# Nanobody variants against holo-[acyl-carrier-protein] synthase

The target is holo-[acyl-carrier-protein] synthase from Treponema pallidum subsp. pallidum.

Target sequence: MIIGVGIDIVEIERFVSWTHNVRLLRRFFHQEEIVDFFKNHMRAQFLATRFAAKEAFGKALGTGLRNMELRNIRVCQNGWGKPRLEVYGAAQAMLAATGGTHIQVSLTHEREVASAIVIIEGEPL

Starting nanobody: QVQLQESGGGLVQPGGSLRLSCAASGLISRNNLMSWYRQAPGKERELVATTFSGETVIQYADSVKGRFTISRDNAKNTVSLQMNSLKPEDTAVYYCNLDGSNNNGPVDYWGQGTQVTVSS

A model of the two together, with the target as the first chain:
């Protein structure tokens, strides 16, 4: 059963100045996302898609990202597989509180914008 | 389980030098961000220097650029901070930090700190 759906669109330009700001990176991204960002040649669109995914997750919950640290929401991607979200801490607790058990995510970007959609599946509580 | 141990603090005169060292034990990766922070009495802890994968990414606070050098030896699991041209304003407790993760998500690992005092 679908518990919630969220979509978010952000301008990539917003993240250009973030690429050189370690404090912002650590505030908003999981350590493994930061590692992957550096291996992805520090591209701003990499940050933008992951940020959009975190915002979309908050929208799918229906609460936004209040009382969550965004670095507890991780976009995982192997070299050949589709992206997945892993959630920890307060984000995990909030997912469980909705009855959510599975998270579907899709990411895309163009020259100027990045977008993500998140679907939370489970049994409503 | 990562543990960090700082060393090399002490009392030094203005214009002097100190070298801080941080020994890390446990499972760490060359891909973890490692940093030095400092906290003066009555002030918030502030970033001093950070490094990723040794020489690939190195960043400094503006107040220490040109005077401090961070370096990392991945084979020995150590990060060092060479501090030159020390000023009284550099007086603080210096902390080593590793930005890591575990099964419960992101984890900041901190050392216990080492005191640096710059005084005549």
């Amino acid at each position: 059963m679908i518990i919630g759906v969220g979509i978010d669109i952000v301008e990539i330009e917003r993240f250009v100045s973030w690429t050189h700001n370690v404090r912002l990176l650590r505030r908003f991204f999981h350590q493994e996302e930061i590692v992957d960002f550096f291996k992805n040649h520090m591209r701003a669109q990499f940050l933008a898609t992951r940020f959009a995914a975190k915002e979309a997750f908050g929208k799918a919950l229906g609460t936004g990202l209040r009382n969550m640290e965004l670095r507890n929401i991780r976009v995982c991607q192997n070299g050949w597989g589709k992206p997945r979200l892993e959630v920890y801490g307060a984000a995990q607790a909030m997912l469980a509180a909705t009855g959510g058990t599975h998270i579907q995510v899709s990411l895309t970007h163009e020259r100027e914008v990045a977008s993500a959609i998140v679907i939370i599946e489970g049994e409503p509580l | 389980q990562v543990q960090l141990q700082e060393s090399g603090g002490g009392l030094v005169q203005p214009g002097g030098s100190l070298r801080l060292s941080c020994a890390a034990s446990g499972l760490i990766s060359r891909n973890n961000l490692m940093s030095w922070y400092r906290q003066a009495p009555g002030k918030e802890r502030e970033l001093v220097a950070t490094t990723f994968s040794g020489e690939t990414v190195i960043q400094y606070a503006d107040s220490v650029k040109g005077r401090f050098t961070i370096s990392r030896d991945n084979a020995k699991n150590t990060v060092s901070l060479q501090m030159n041209s020390l000023k009284p304003e550099d007086t603080a407790v210096y902390y080593c930090n590793l930005d890591g993760s575990n099964n419960n998500g992101p984890v900041d690992y901190w050392g216990q700190g080492t005191q640096v005092t710059v005084s005549s």

All structures and binding changes here come from computed predictions of each variant's interface, not from measurement.

## The CDR3 and CDR2 contacts

The first variant combines Ser101Ala, Asn104Leu and Asp108Asn in the nanobody's CDR3, and predicted binding is far weaker. In the starting design, Asp108 forms a salt bridge with target Arg26, while Ser101 grazes target His30 and Gln31, and Asn104 grazes target Tyr88 and Gly89. The variant cannot be placed reliably on the target. Removing the negative charge opposite Arg26 is a plausible cause, although the other swaps may contribute. The starting sequence remains the working design.

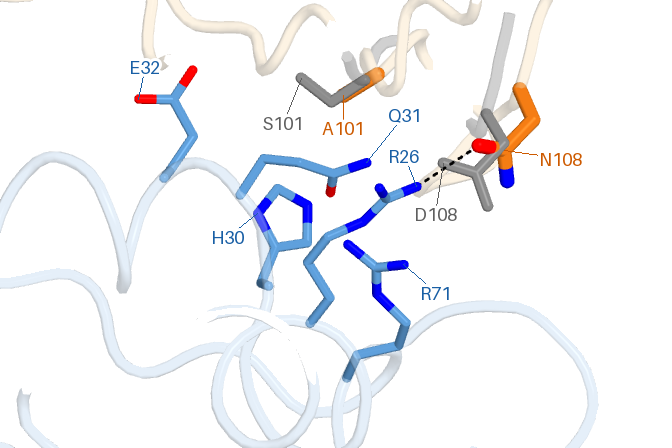
Asp108Asn and Ser101Ala are shown with old side chains in gray, new ones in orange, and target Arg26, His30, Gln31, Glu32 and Arg71 in blue. Each close-up shows one of several predicted models, with close polar atoms joined by dashes; the description keeps to bonds found in a majority of the models.

Ile58Leu in CDR2, together with Pro106Val in CDR3, gives a large predicted gain. Ile58 has no lasting contact, whereas Leu58 rests against target Val22 and Phe38. Leucine branches farther from the backbone, which may help it reach this hydrophobic patch. Val106 keeps proline's packing against target His30 and Arg71 and makes a backbone hydrogen bond to target Asn72, perhaps helped by release from the proline ring. Either swap could account for the gain, and both enter the working design.

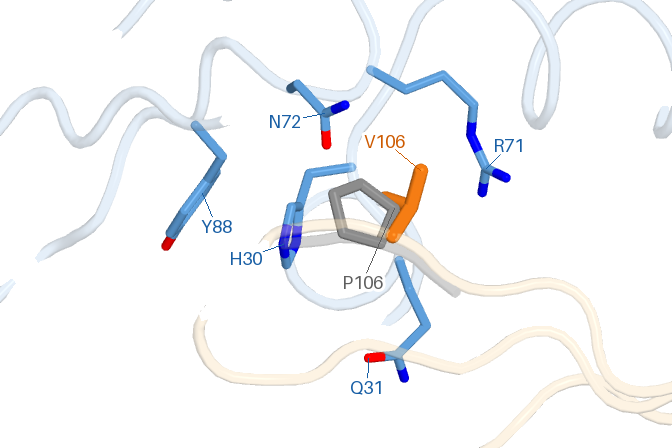
Pro106Val is shown with target His30, Gln31, Arg71, Asn72 and Tyr88.

With the CDR2 swaps Phe52Ala, Gly54Asp and Glu55Gly, the modelled interface improves. Phe52 lies against target Val35 and Phe38, but Ala52 only brushes Val35. Asp54 comes just within reach of the oppositely charged target Lys39, and position 55 has no stable contact before or after. Elsewhere, binder Asn31 leaves target Val35 and hydrogen bonds to target Gln31 and Glu32, while binder Leu33 and Asp99 lose their packing against target Phe38 and Gln31, respectively. The reshaped CDR2 may let CDR1 settle into better polar contacts. All three swaps are carried forward.

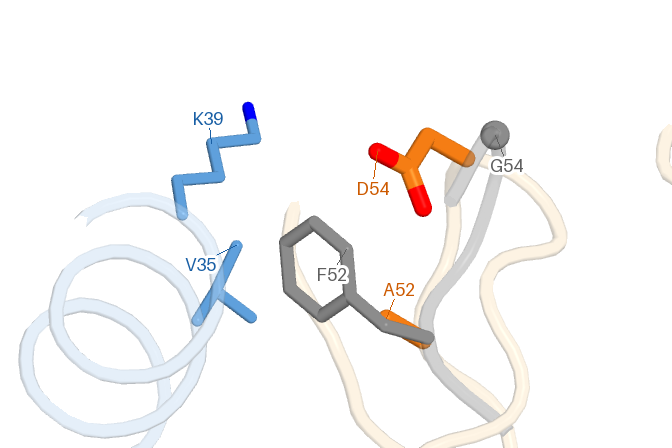
Phe52Ala and Gly54Asp are shown with target Val35 and Lys39, with the old binder laid onto the new pose.

## Around target Gln31 and Arg26

Combining Leu33Trp in CDR1 with Gly100Arg and Ser101Thr in CDR3 brings a large predicted loss. In the working design, Leu33 nestles against target Gln31 and Ile34, Gly100 has a backbone hydrogen bond to Gln31, and Ser101 lightly touches target His30 and Gln31. No dependable binding arrangement emerges for the variant. Every swap adds bulk near the same target residue, so crowding is a reasonable guess. None is kept.

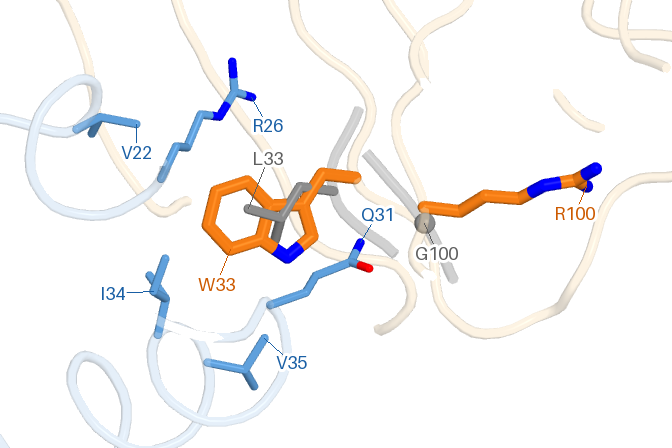
Leu33Trp and Gly100Arg are shown with target Val22, Arg26, Gln31, Ile34 and Val35.

Gly100Thr alone leaves predicted binding about the same. The backbone hydrogen bond to target Gln31 survives, as suits a contact that needs no particular side chain. This CDR3 position apparently has room for a small branched residue, but threonine adds no contact, and the working design retains glycine.

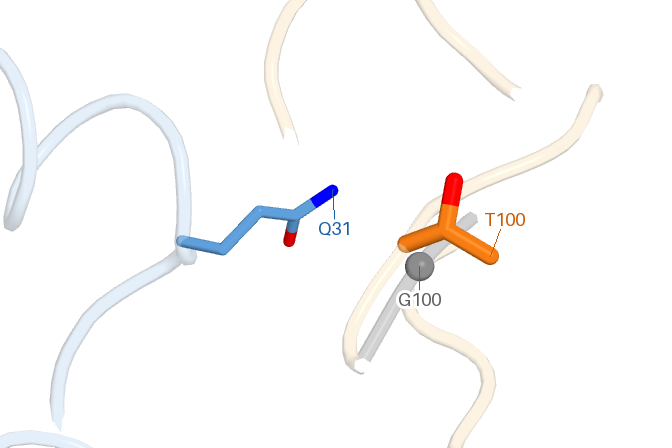
Gly100Thr is shown with target Gln31.

When Leu33Arg is the only swap, the modelled interface deteriorates sharply. Leucine's fit against target Gln31 and Ile34 gives way to a complex too uncertain to interpret. Arginine would bring a long, positively charged side chain beside hydrophobic Ile34 and near target Arg26, so both size and charge may count against it. This result isolates binder position 33 as sensitive, and Leu33 stays.

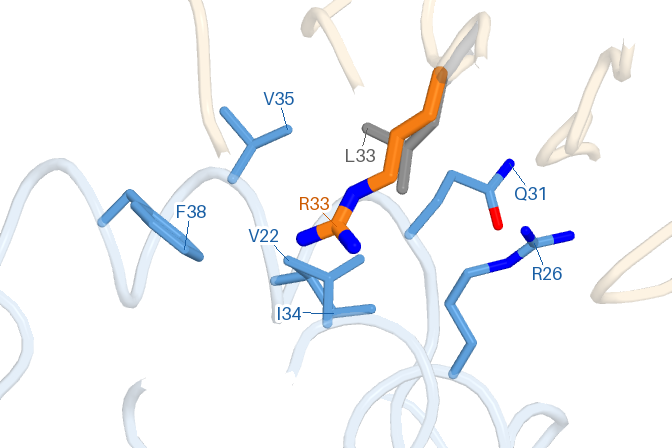
Leu33Arg is shown with target Val22, Arg26, Gln31, Ile34, Val35 and Phe38, with the variant laid onto the earlier design's pose.

The CDR3 swap Asp108Glu produces no appreciable predicted change. Glutamate preserves the salt bridge to target Arg26 despite its extra length, although binder Asn31 loses its backbone hydrogen bond to target Gln31. Taken with the earlier variant containing Asp108Asn, this suggests that charge matters more here than exact reach. The working design keeps Asp108.

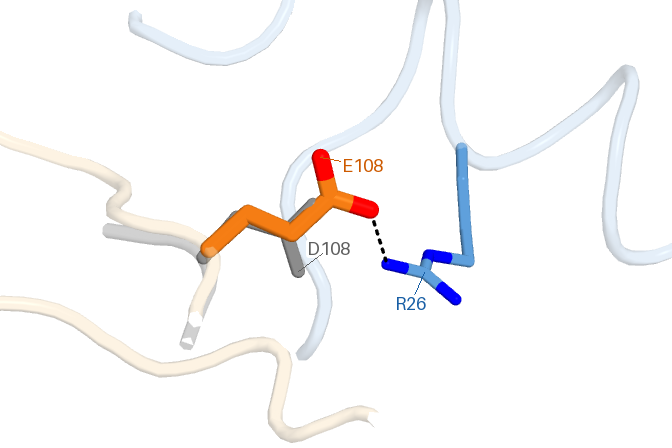
Asp108Glu is shown with target Arg26.

## The flanks near target Val22, Phe38 and Asn72

Predicted binding is much weaker with Gln59Phe in CDR2. Gln59 both leans on target Val22 and hydrogen bonds to the target backbone at His20 and Val22. Phenylalanine keeps the packing, but its ring cannot make those bonds. Binder Leu47 gains a contact with Val22, while binder Gly100 loses its backbone bond to target Gln31. Added hydrophobic contact seems a poor substitute for a polar partner to the target backbone, and the swap is dropped.

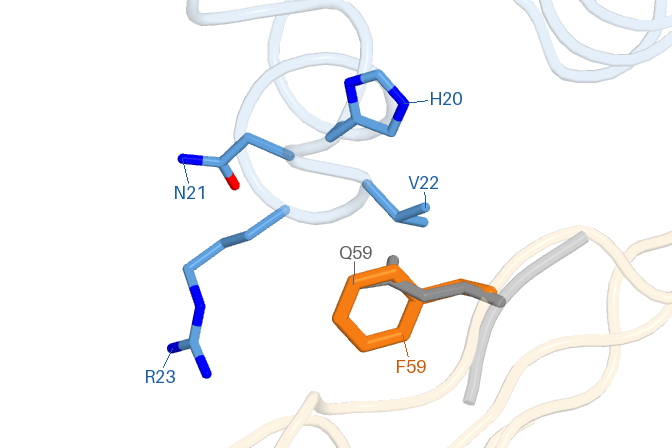
Gln59Phe is shown with target His20, Asn21, Val22 and Arg23.

Pairing Asn104Thr with Val106Ala in CDR3 leads to a predicted loss. In the working design, Asn104 shares a backbone-to-backbone hydrogen bond with target Gly89, whereas Thr104 only skims target Asn72, Tyr88 and Gly89. Ala106 retains the contact with target Arg71 and the backbone bond to Asn72 but no longer reaches target His30. The bond between binder Gly100 and target Gln31 also disappears. Altered loop geometry and reduced packing could both contribute, and neither swap is retained.

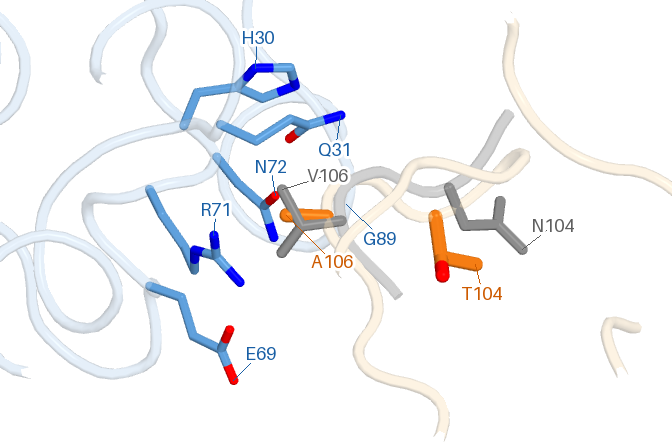
Val106Ala and Asn104Thr are shown with target His30, Gln31, Glu69, Arg71, Asn72 and Gly89.

The modelled interface deteriorates greatly when Leu58Ile in CDR2 accompanies Asn104Tyr in CDR3. These swaps replace the leucine lying against target Phe38 and the asparagine whose backbone bonds to target Gly89. With no trustworthy placement for the variant, its contacts cannot show which swap matters more. The working design is unchanged.

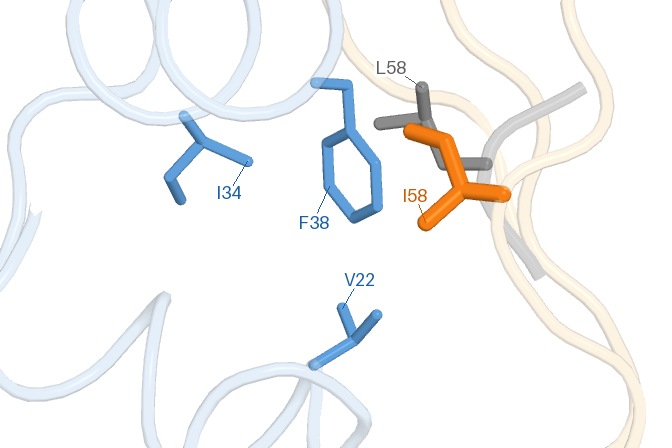
Leu58Ile is shown with target Val22, Ile34 and Phe38.

A variant carrying Asp54Ser and Leu58Ile in CDR2 and Val106Ala in CDR3 shows a large predicted loss. Beforehand, Asp54 has only a glancing contact with target Lys39, Leu58 meets target Phe38, and Val106 sits against target His30 and Arg71. Afterwards, the nanobody's position on the target is uncertain. Disturbing the packing of both loops at once may be responsible, and the swaps are discarded.

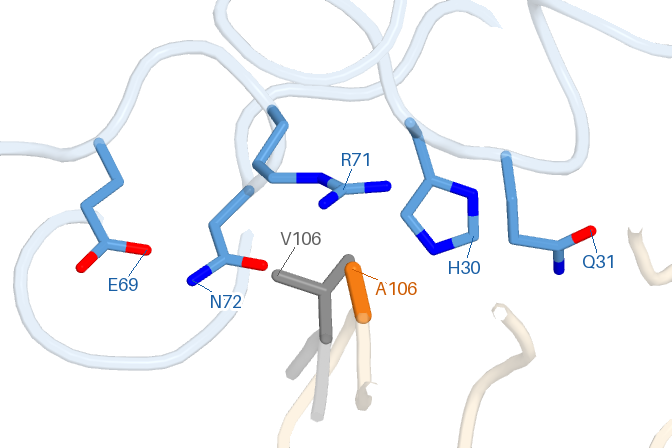
Val106Ala is shown with target His30, Gln31, Glu69, Arg71 and Asn72.

With Asp54Gly alongside the same Leu58Ile and Val106Ala, predicted binding is again far weaker than for the working design. The complex is once more unresolved, so neither serine nor the original glycine at position 54 supports this combination. Suspicion falls on the shared swaps facing target Phe38 and His30, although both variants also remove the negative charge near target Lys39. Nothing is carried forward.

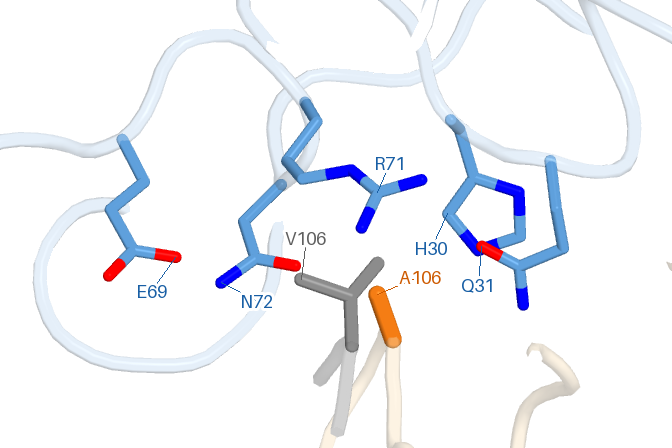
Target His30, Gln31, Glu69, Arg71 and Asn72 are drawn around this variant's Val106Ala swap.

## CDR1 and the surface from target Gln31 to Phe38

The single CDR1 swap Asn32Leu makes predicted binding stronger. Both the old and the new residue only brush target Gln31, so the local contact does not explain the gain. The nanobody shifts, however, and its Thr50 and Ser53 gain hydrogen bonds to target Arg26 and Glu32, respectively. Binder Asn31 trades a hydrogen bond to Glu32 for one to Gln31, binder Leu33 leaves target Ile34, and framework Tyr37 loses its bond to Arg26. The benefit probably comes indirectly from this rearrangement. Leu32 joins the working design.

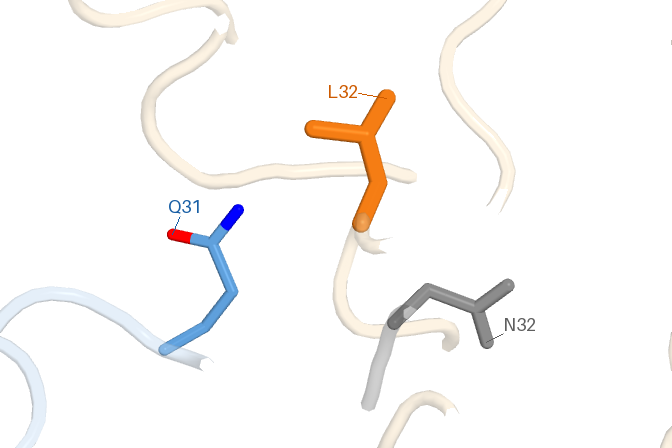
Asn32Leu is shown with target Gln31.

A large predicted loss follows Leu58Ile in CDR2 with Gly100Gln in CDR3. In the shifted working design, Leu58 fits against target Ile34 and Phe38, while Gly100 makes only marginal contact with target Gln31 and Arg71. The variant yields no reliable complex. Position 100 tolerates threonine in an earlier variant, which makes Leu58Ile the likelier cause, but the longer glutamine could also interfere. Neither swap is kept.

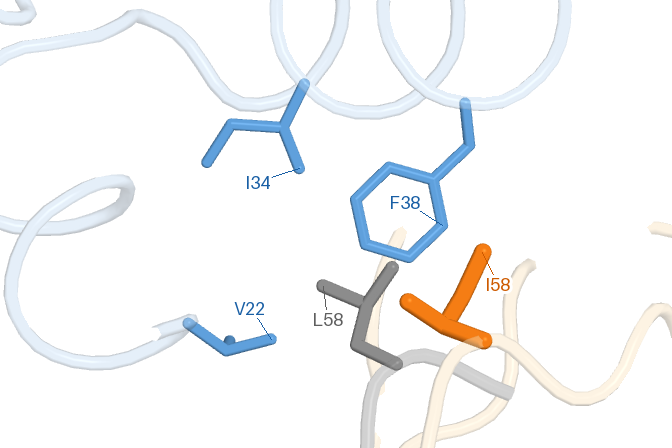
Target Val22, Ile34 and Phe38 are drawn around this variant's Leu58Ile swap.

With Asn31Leu and Leu32Thr in CDR1 and Leu58Ala in CDR2, the modelled interface deteriorates severely. Leu31 still lies against target Glu32 but lacks asparagine's hydrogen bonds to target Gln31. Thr32, like leucine, hardly reaches Gln31, and Ala58 loses the contacts with target Ile34 and Phe38. As the nanobody shifts, its Leu33 moves from target Arg26 back to Ile34, its Tyr37 bonds to Arg26 again, and its Leu47 meets target Val22. The hydrogen bonds from binder Thr50 and Ser53 are lost. Polar and hydrophobic losses may both matter, and the working design stands.

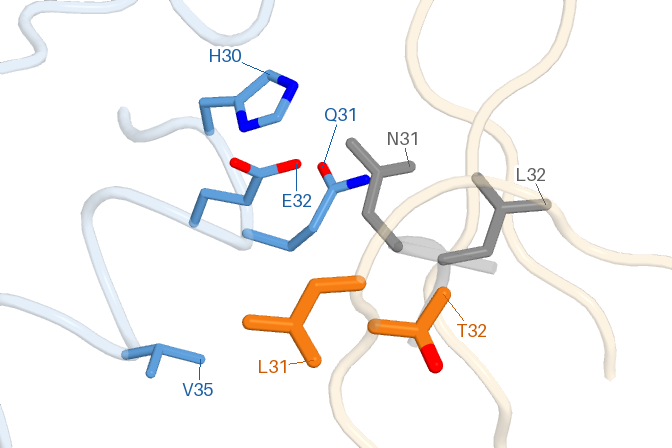
Asn31Leu and Leu32Thr are shown with target His30, Gln31, Glu32 and Val35.

## The whole interface

The best design overall carries Asn32Leu, Phe52Ala, Gly54Asp, Glu55Gly, Ile58Leu and Pro106Val. Its interface is modelled with confidence, and its predicted binding is far stronger than that of the starting nanobody.

Final nanobody: QVQLQESGGGLVQPGGSLRLSCAASGLISRNLLMSWYRQAPGKERELVATTASDGTVLQYADSVKGRFTISRDNAKNTVSLQMNSLKPEDTAVYYCNLDGSNNNGVVDYWGQGTQVTVSS

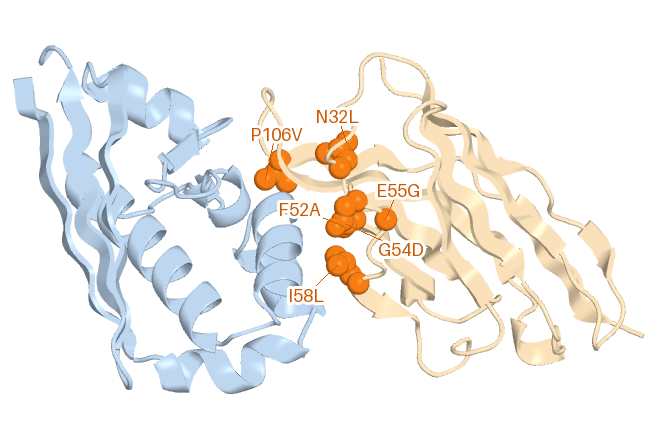
The whole final complex is shown with the target in pale blue, the binder in pale orange, and side chains that differ from the start as orange spheres.

The predictions favor acidic and polar partners for the target's arginines. Binder Asp99 forms salt bridges with target Arg26 and Arg71, and binder Ser35 and Thr50 hydrogen bond to Arg26. Either acid appears suitable at binder position 108, although its earlier salt bridge is not among the final design's main contacts. Nearby, binder Asn31 and Ser53 hydrogen bond to target Gln31 and Glu32, respectively, and binder Ser101 bonds to target His30, Gln31 and Asn72.

Around this polar network, the predictions favor medium-sized aliphatic side chains on the binder: Leu58 against target Ile34 and Phe38, Leu33 against target Arg26 and Gln31, and Val106 beside target Glu69, with a backbone bond to Asn72. Leucine is also preferred to asparagine at binder position 32, apparently for its effect on how the nanobody sits.

The clearest choices to avoid in the binder are arginine at position 33 and phenylalanine in place of Gln59, which faces target Val22, since each alone causes a large predicted loss. Replacing Leu58, even with isoleucine, consistently accompanies large predicted losses, though always alongside other swaps. Similar evidence from combined swaps argues more tentatively against shrinking Val106, replacing Asn31 or Asn104, neutralizing Asp108, or crowding target Gln31 with bulky side chains.